# Reading the interface of a minibinder to a Pantoea antirestriction protein

The target, an antirestriction protein from Pantoea: MQEMNQARFAEGDARMSFLPMLFSSDFLRSEVNVYHYAERFLEGYKGGFWEFVQLPNGGGFMQPPGKEYRFQNPENWTDMIVSAEAAGIILTALVLNHRSWMHSHHDQEELCAHFCERYEQLMVYADTHTEGGAVFRALD

The starting binder, 65 residues long: NEFLEKYSYTIFAYVYKKMYKYFEEKGLLDEFIELSKKAKDPEEFLDYIEEELGFDDENALKLVQ

Folding the sequences together gives this model.
């Protein structure tokens, strides 16, 4: 039976392959970007052990430790409490979008297409999620 | 080194430790350490090791595969 939360944490060796699957050859800089966005947008975020979440439709996202966060971005008037899962979706989507644009501007078409595909996969998951509304608002 | 203290359980930290050993075996450890000290953040560090030591994204992929 298929459940709405079929997303699964990568375990063991799957953790080592997760970031290359999500960010391709750009995975180290992308990982660092996710942490920097967490420091910028998540009130009280202090680092820690992140989970790597694999999606049933392909792709995935990085989920910060803890239960919930206050996500704040004054530039688009966003200030809301979201679960760690929703925060992870938002932060990963921001990095995928930002870096896809960078890859396009540097004529790295394969990387750009990869990041766009991962972004679309993540948005499909978010669209079926109970916190989808909050995710889409944060990304607007 | 503050990034590595805060983010010691990350894939970046894992790759950093692998690079450390790789360059130690190549006799280039002093150069690797100097670039780590020179960089203001991990992205600048990754730029330096590619530019100065020739360690690019494909090399990093091999360390996690």
């Amino acid at each position: 039976m298929q459940e709405m939360n079929q997303a699964r944490f990568a375990e063991g060796d799957a953790r080592m392959s997760f970031l290359p699957m999500l960010f391709s050859s750009d995975f180290l800089r992308s990982e660092v970007n996710v942490y920097h966005y967490a420091e910028r947008f998540l009130e009280g975020y202090k680092g820690g052990f992140w989970e790597f979440v694999q999606l049933p439709n392909g792709g995935g996202f990085m989920q910060p430790p803890g239960k919930e966060y206050r996500f704040q971005n004054p530039e688009n008037w966003t200030d809301m409490i979201v679960s760690a899962e929703a925060a992870g979706i938002i932060l990963t989507a921001l990095v995928l979008n930002h870096r896809s644009w960078m890859h396009s501007h540097h004529d790295q078409e394969e990387l750009c297409a990869h990041f766009c595909e991962r972004y679309e996969q993540l948005m499909v998951y978010a669209d079926t999620h109970t916190e989808g509304g909050a995710v889409f608002r944060a990304l607007d | 080194n503050e990034f590595l203290e805060k983010y010691s359980y990350t894939i970046f930290a894992y790759v950093y430790k692998k690079m450390y050993k790789y360059f130690e075996e190549k006799g280039l450890l002093d150069e690797f350490i100097e670039l780590s000290k020179k960089a203001k953040d991990p992205e600048e560090f990754l730029d330096y090791i590619e530019e100065e030591l020739g360690f690019d994204d494909e090399n990093a992929l091999k360390l996690v595969q």

The site is mostly helical. The target's Met16, Leu19, Phe27, Leu28 and Val32 offer a hydrophobic surface, alongside Tyr35 and the charged Arg29, Glu31 and Glu39. Every structure and binding effect described here is computed rather than measured.

Each candidate makes substitutions in the template, the best binder so far, and is compared with it. Substitutions carry forward only when a candidate becomes the template.

## The hydrophobic surface and its rim

Are Lys6Tyr, Ile11Arg and Asp57Ser worth making?

Result: Probably not; binding is predicted to fall sharply. Ile11 nestles among the target's Met16, Leu19, Phe27 and Phe52, a greasy setting ill suited to arginine, which keeps none of those contacts. The other substitutions remove salt bridges to target Glu39 and Arg29, so all three may contribute.

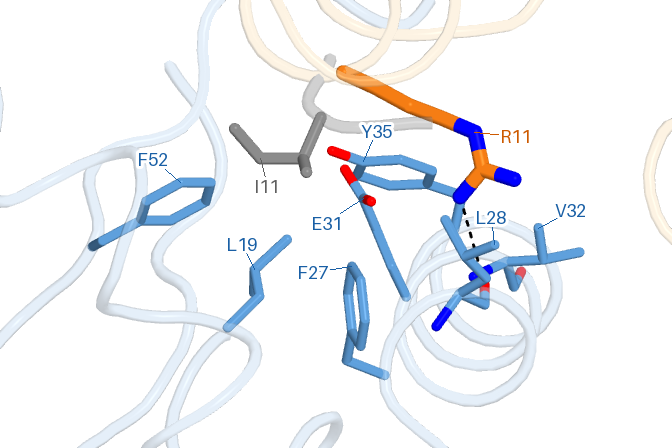
Ile11Arg is shown near target Leu19, Phe27 and Phe52, with the old side chain gray, the new one orange and target residues blue. Dashes in these pictures mark polar contacts in a single prediction; the description keeps to bonds found in a majority of the models.

Do Thr10Ile, Pro42Asp and Glu50Ala help or harm binding?

Result: They harm it severely, by prediction. In the template, Thr10 touches target Tyr35, Pro42 meets target Val32, and Glu50 pairs with target Arg29. The candidate cannot be placed reliably on the target, so its contacts offer no explanation.

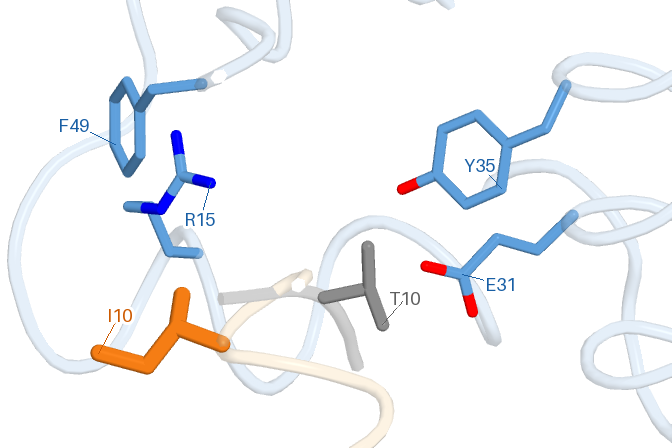
Thr10Ile appears with target Glu31, Tyr35 and Phe49.

Would Tyr9Leu, Phe12His and Glu58Pro make a stronger or weaker binder?

Result: Much weaker, as modelled. Histidine makes hydrogen bonds to target Glu31 and the Leu28 backbone, but gives up Phe12's contact with target Val32. Positions 9 and 58 lose only glancing contacts, although proline may also disturb the binder's fifth helix.

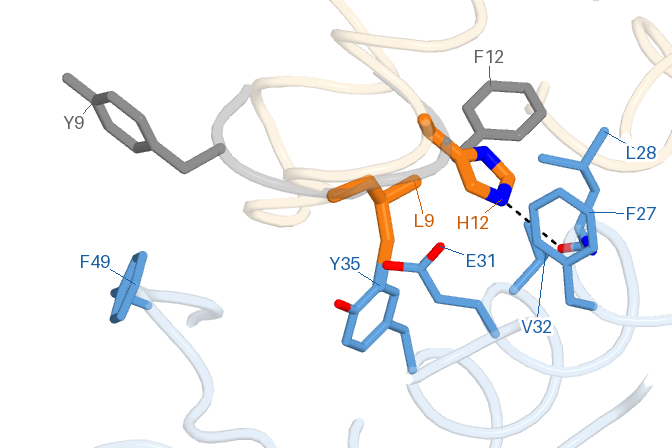
Phe12His and Tyr9Leu appear with target Leu28, Glu31, Val32 and Phe49.

Is it worth introducing Tyr14Arg and Leu46Phe?

Result: Probably not; a large loss of binding is predicted. Both positions keep their target partners, Met16 for position 14 and Leu28 and Arg29 for position 46. However, the binder's Ile11 and Phe12 lose hydrophobic contacts, perhaps because the bulkier ring at 46 crowds the interface.

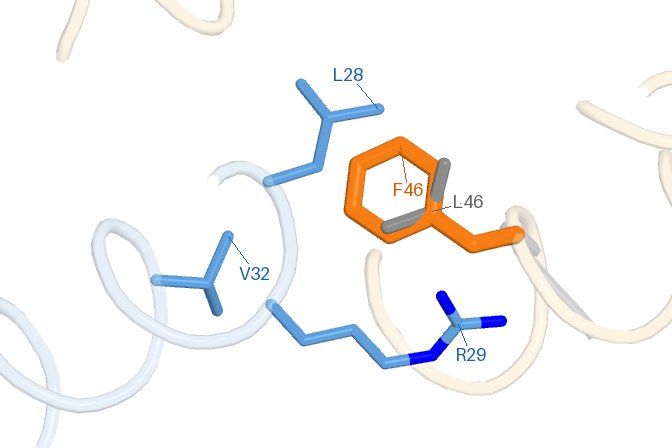
Leu46Phe is drawn beside target Leu28, Arg29 and Val32.

Do Phe3Leu, Val15Leu and Glu43Arg help or harm?

Result: They harm predicted binding greatly. No dependable bound arrangement emerges, leaving the cause uncertain. Phe3 originally rests against target Val32 and Tyr35, and Val15 against target Leu28. Glu43 forms a salt bridge with target Arg99 and lies against target Arg29, so reversing its charge could bring repulsion.

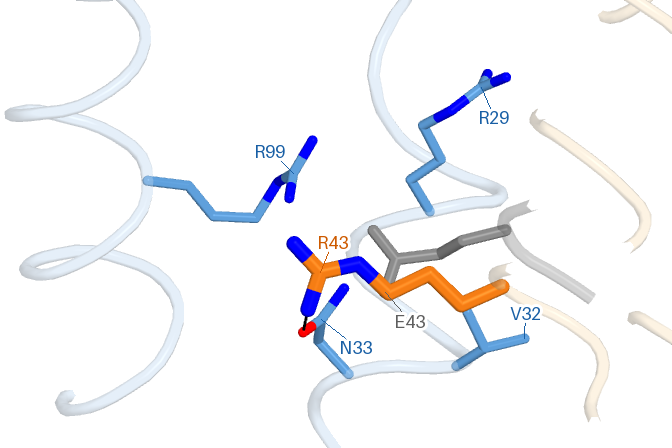
Glu43Arg is drawn with target Arg29, Asn33 and Arg99.

With Tyr9Leu, Ile11Met and Asp47Asn, is the binder stronger or weaker?

Result: Neither; predicted binding is comparable to before. Methionine preserves most of Ile11's hydrophobic contacts, missing target Phe52. Asn47 holds target Arg29 through a hydrogen bond instead of a salt bridge, and position 9 loses only a faint touch on target Phe49.

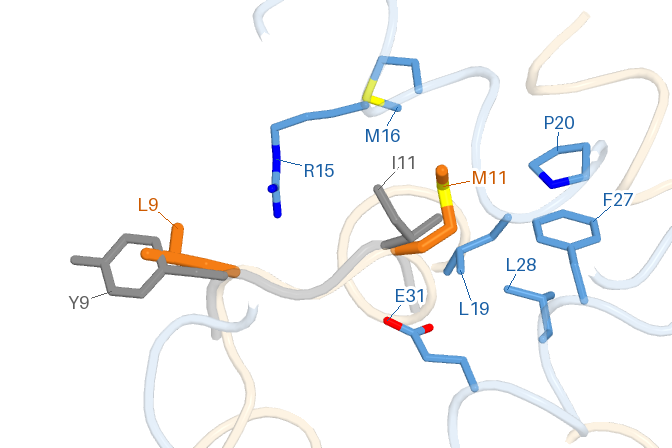
Ile11Met and Tyr9Leu appear with target Met16, Leu19 and Phe27.

## Along the target helix from Phe27 to Glu39

Would Asn1Ser and Glu43Leu be worthwhile?

Result: Probably, yes; a gain in binding is predicted. Position 43 trades polar links to target Asn33 and Arg99 for packing against target Val32 and His36, while still touching Arg29. Position 1 has no lasting contact either way, so leucine's nonpolar fit is the likelier cause. This candidate becomes the template.

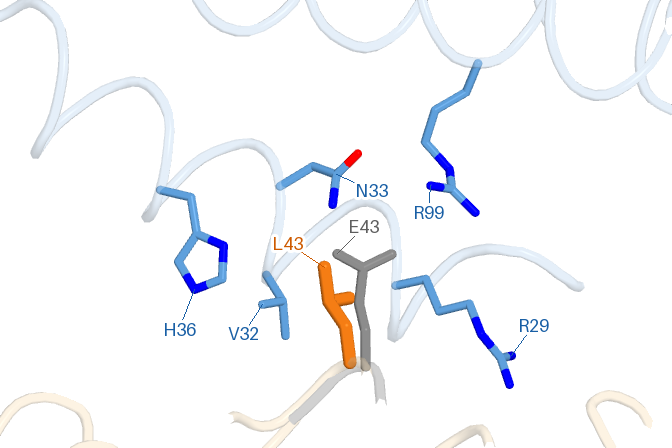
Glu43Leu is shown among target Arg29, Val32, Asn33, His36 and Arg99.

Do Lys6Arg and Leu61Val help or harm binding?

Result: Neither, really, according to the prediction. Arginine keeps the positive charge and the salt bridge to target Glu39, though contacts with target Lys46 and Gly47 disappear. The shorter Val61 no longer reaches target Pro20 but still meets Ser25 and Phe27.

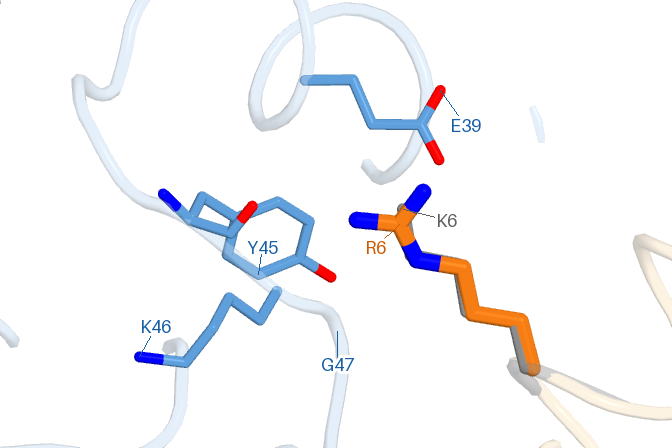
Lys6Arg is drawn near target Glu39, Lys46 and Gly47.

Would Thr10Lys, Tyr14Phe and Asp57Ala strengthen or weaken the binder?

Result: They are predicted to weaken it greatly. Positions 10 and 14 still touch target Tyr35 and Met16, respectively, but Ala57 cannot pair with target Arg29. The binder also shifts, and its Phe3 and Tyr7 leave target Tyr35, possibly to accommodate the long lysine.

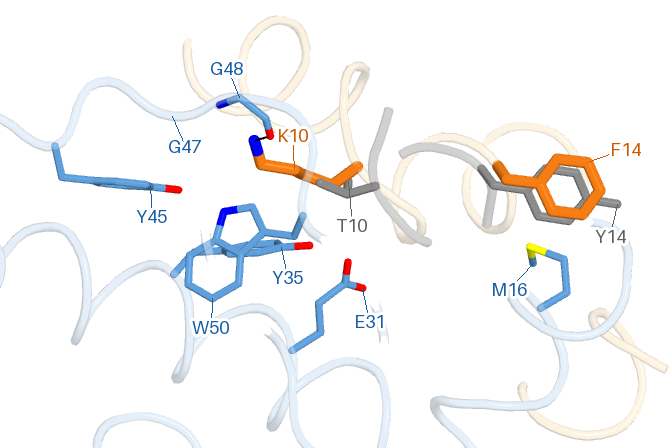
Thr10Lys and Tyr14Phe appear with target Met16, Glu31 and Tyr35.

Are Tyr14Met, Asp57Leu and Val64Met worth a try?

Result: Probably not; binding is predicted to fall. The methionines retain the existing contacts at their positions, but Leu57 gives up the salt bridge to target Arg29, and binder Ile11 parts from target Met16. Either loss could matter.

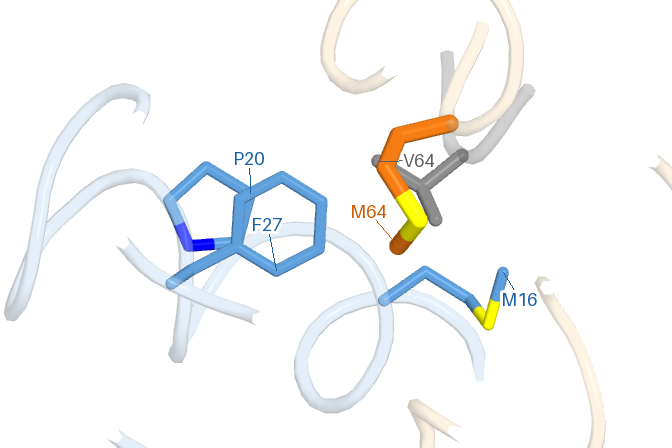
Val64Met is shown beside target Met16, Pro20 and Phe27.

Is the pairing of Lys6Leu and Ala60Leu helpful or harmful?

Result: Neither; little change in binding is expected. Leu6 loses the salt bridge to target Glu39, while Leu60 lies against target Phe27 and Leu28 as alanine does. The bridge may be dispensable, or the larger side chain at 60 may offset its loss.

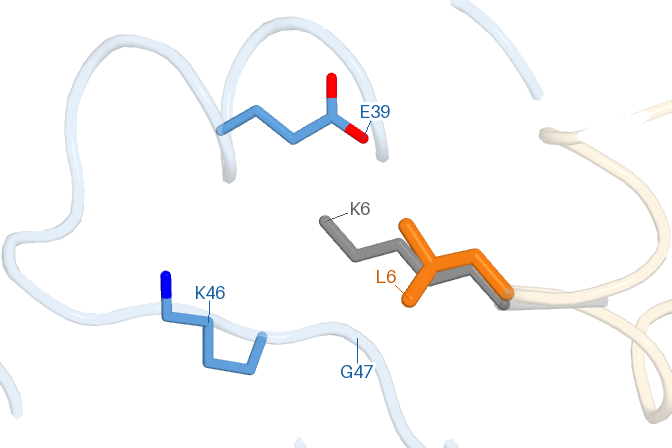
Lys6Leu appears near target Glu39, Lys46 and Gly47.

## Around the target's Phe27 and Leu28

Would Phe3Leu, Phe12Leu and Asp47Glu give a stronger or weaker binder?

Result: Far weaker, by prediction. The leucines lack the reach of the rings they replace: position 3 loses target Tyr35, and position 12 loses target Val32. Glu47 keeps its negative charge yet only grazes target Arg29, suggesting that this salt bridge depends on side-chain length.

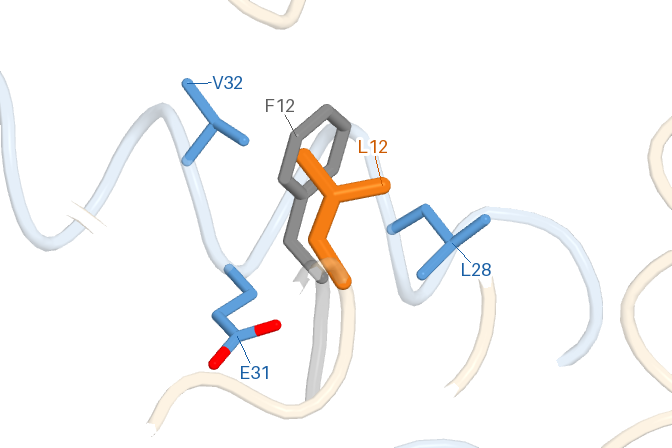
Phe12Leu is drawn with target Leu28, Glu31 and Val32.

Is Phe12Leu worth making together with Ala60Arg?

Result: Probably not; weaker binding is predicted. Leu12 again misses target Val32. Arg60 loses contact with target Phe27 and places a positive charge near target Arg29, where repulsion is plausible.

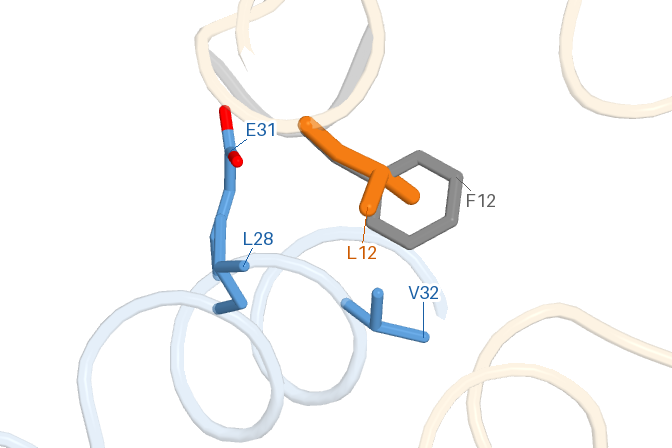
Target Leu28, Glu31 and Val32 are shown around Phe12Leu.

Do Tyr9Lys, Val15Ala and Leu61Ala help or harm?

Result: They harm modelled binding. Ala61 keeps target Phe27 but loses Pro20 and Ser25, Ala15 offers target Leu28 a smaller side chain, and Lys9 finds no stable partner. Thinner hydrophobic packing is a likely explanation.

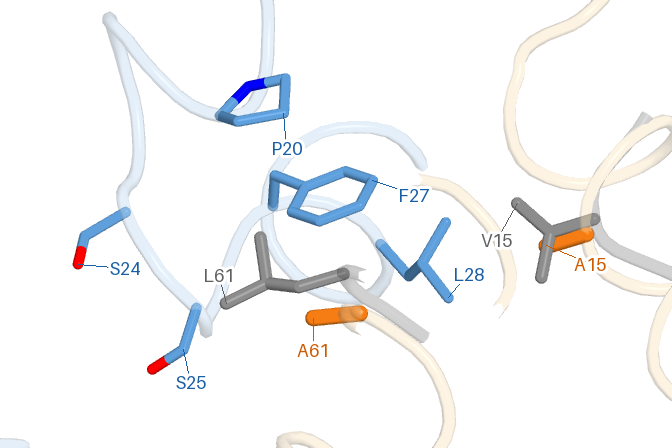
Leu61Ala and Val15Ala appear with target Pro20, Ser25, Phe27 and Leu28.

With Tyr14Glu, Glu31Gln and Ala60Ile, is the binder stronger or weaker?

Result: Stronger, as predicted by the computation. Ile60 presents more hydrophobic surface to target Phe27 and Leu28, Glu14 still meets target Met16, and the binder's position 31 stays out of the interface. Binder Val15 gains contact with target Phe27, and binder Tyr7 switches a hydrogen bond from target Glu39 to His36. Fuller packing may explain the gain, though no substitution is tested alone. All three join the template.

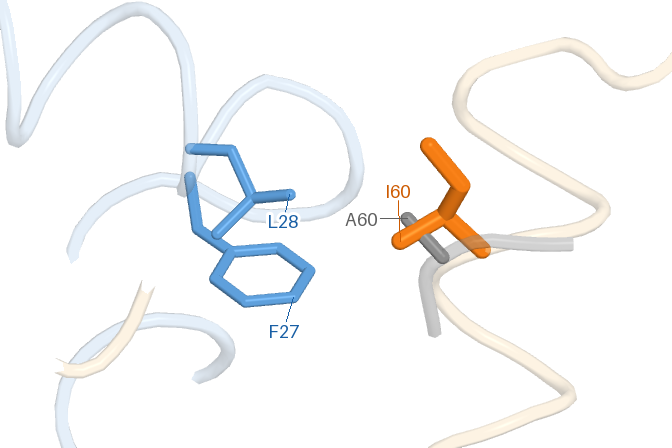
Ala60Ile is shown beside target Phe27 and Leu28.

## The binder's fourth helix and the target's Arg29

Are Tyr48Ser and Asp56Thr worth adding?

Result: Not for binding; no change is expected. Neither position makes a persistent target contact before or after substitution, which probably explains the tolerance.

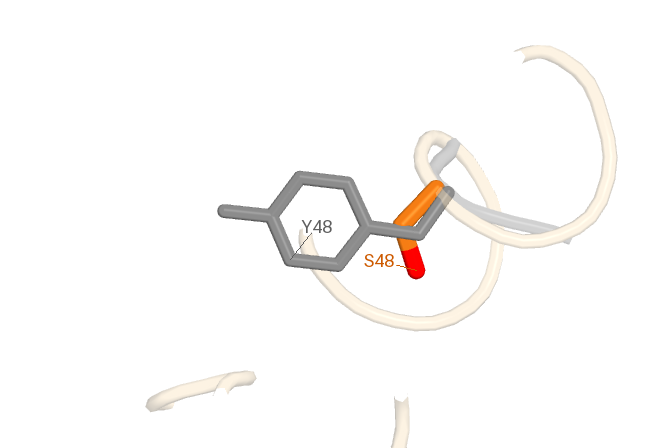
Tyr48Ser is shown with no target residue near enough to draw.

Do Phe12Gly and Leu46Glu help or harm binding?

Result: They harm it badly in the prediction. Gly12 keeps the backbone hydrogen bond to target Glu31 but has no side chain to cover target Leu28, and may loosen its own helix. Glu46 puts a charge against that same leucine without forming a salt bridge to neighboring Arg29.

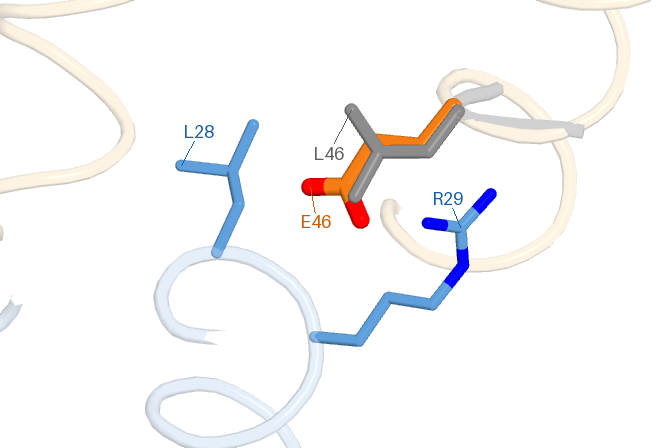
Leu46Glu is drawn beside target Leu28 and Arg29.

Would Glu14Tyr, Leu43Glu and Asp57Ser leave the binder stronger or weaker?

Result: Weaker, as computed. Positions 14 and 43 return to their starting residues. Tyr14 still touches target Met16, while Glu43 regains target Asn33 and Arg99 at the expense of packing against Arg29 and Val32. Ser57 also releases target Arg29, so the loss cannot be assigned to one position.

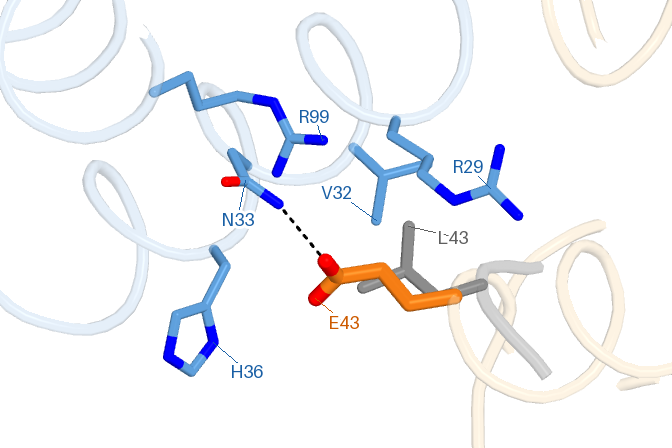
Leu43Glu appears among target Arg29, Val32, Asn33 and Arg99.

Is it worth combining Pro42Phe, Leu43Tyr and Glu50Leu?

Result: Probably not; binding is predicted to drop steeply. Phe42 adds contact with target Leu28, but Tyr43 exchanges target Val32 for His36, and Leu50 abandons the salt bridge to target Arg29. Binder Glu58 also loses target Ser25. Extra bulk and lost charge pairing may both contribute.

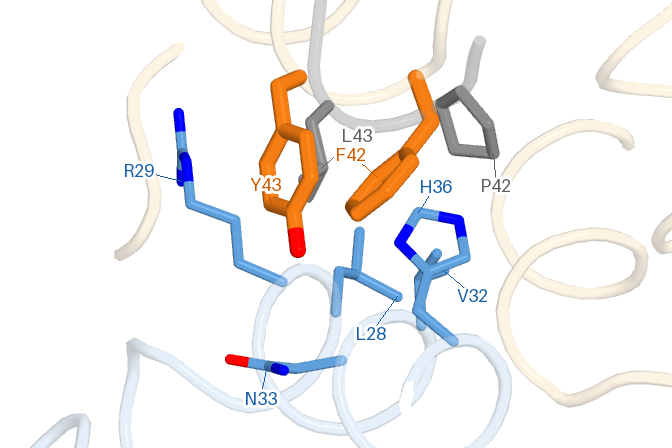
Leu43Tyr and Pro42Phe appear with target Leu28, Arg29, Val32 and His36.

## The whole interface

The best design overall carries Asn1Ser, Tyr14Glu, Glu31Gln, Glu43Leu and Ala60Ile. It is predicted to bind better than the starting binder, with a confidently modelled interface.

Its sequence: SEFLEKYSYTIFAEVYKKMYKYFEEKGLLDQFIELSKKAKDPLEFLDYIEEELGFDDENILKLVQ

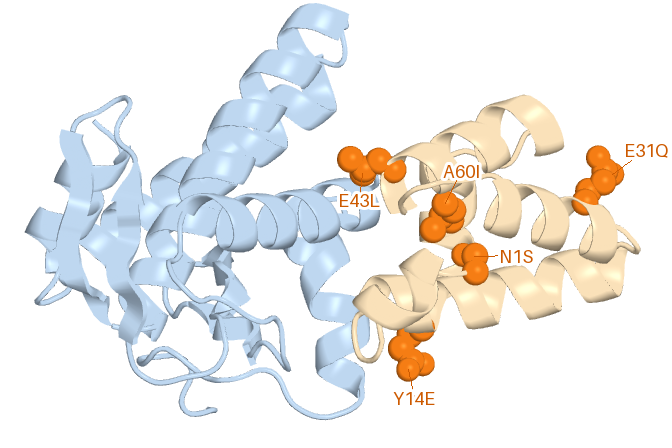
The final complex is shown with the target pale blue, the binder pale orange and the side chains that differ from the start as orange spheres.

Because substitutions come in groups, the preferences of single positions are inferences. The predictions favor hydrophobic cover over the target's Met16, Phe27 and Leu28, supplied by the binder's Ile11, Phe12, Val15, Leu46, Ile60, Leu61 and Val64. Position 11 tolerates methionine and position 61 valine, whereas every candidate replacing Phe12 fares worse. The backbone at 11 and 12 also forms hydrogen bonds to target Glu31.

Near target Val32, the predictions favor compact Pro42 and nonpolar Leu43. Around target Arg29, they favor the binder's acidic Asp47, Glu50 and Asp57: asparagine is tolerated at 47, but every candidate replacing Glu50 or Asp57 loses predicted binding. At the rim, binder Tyr7 and Thr10 cover target Tyr35, while position 6 is more forgiving.

The predictions argue against placing charges at binder positions 11, 46 or 60, crowding 42, 43 or 46 with aromatic rings, trimming 15 and 61 to alanine, and stripping away the acids that face target Arg29.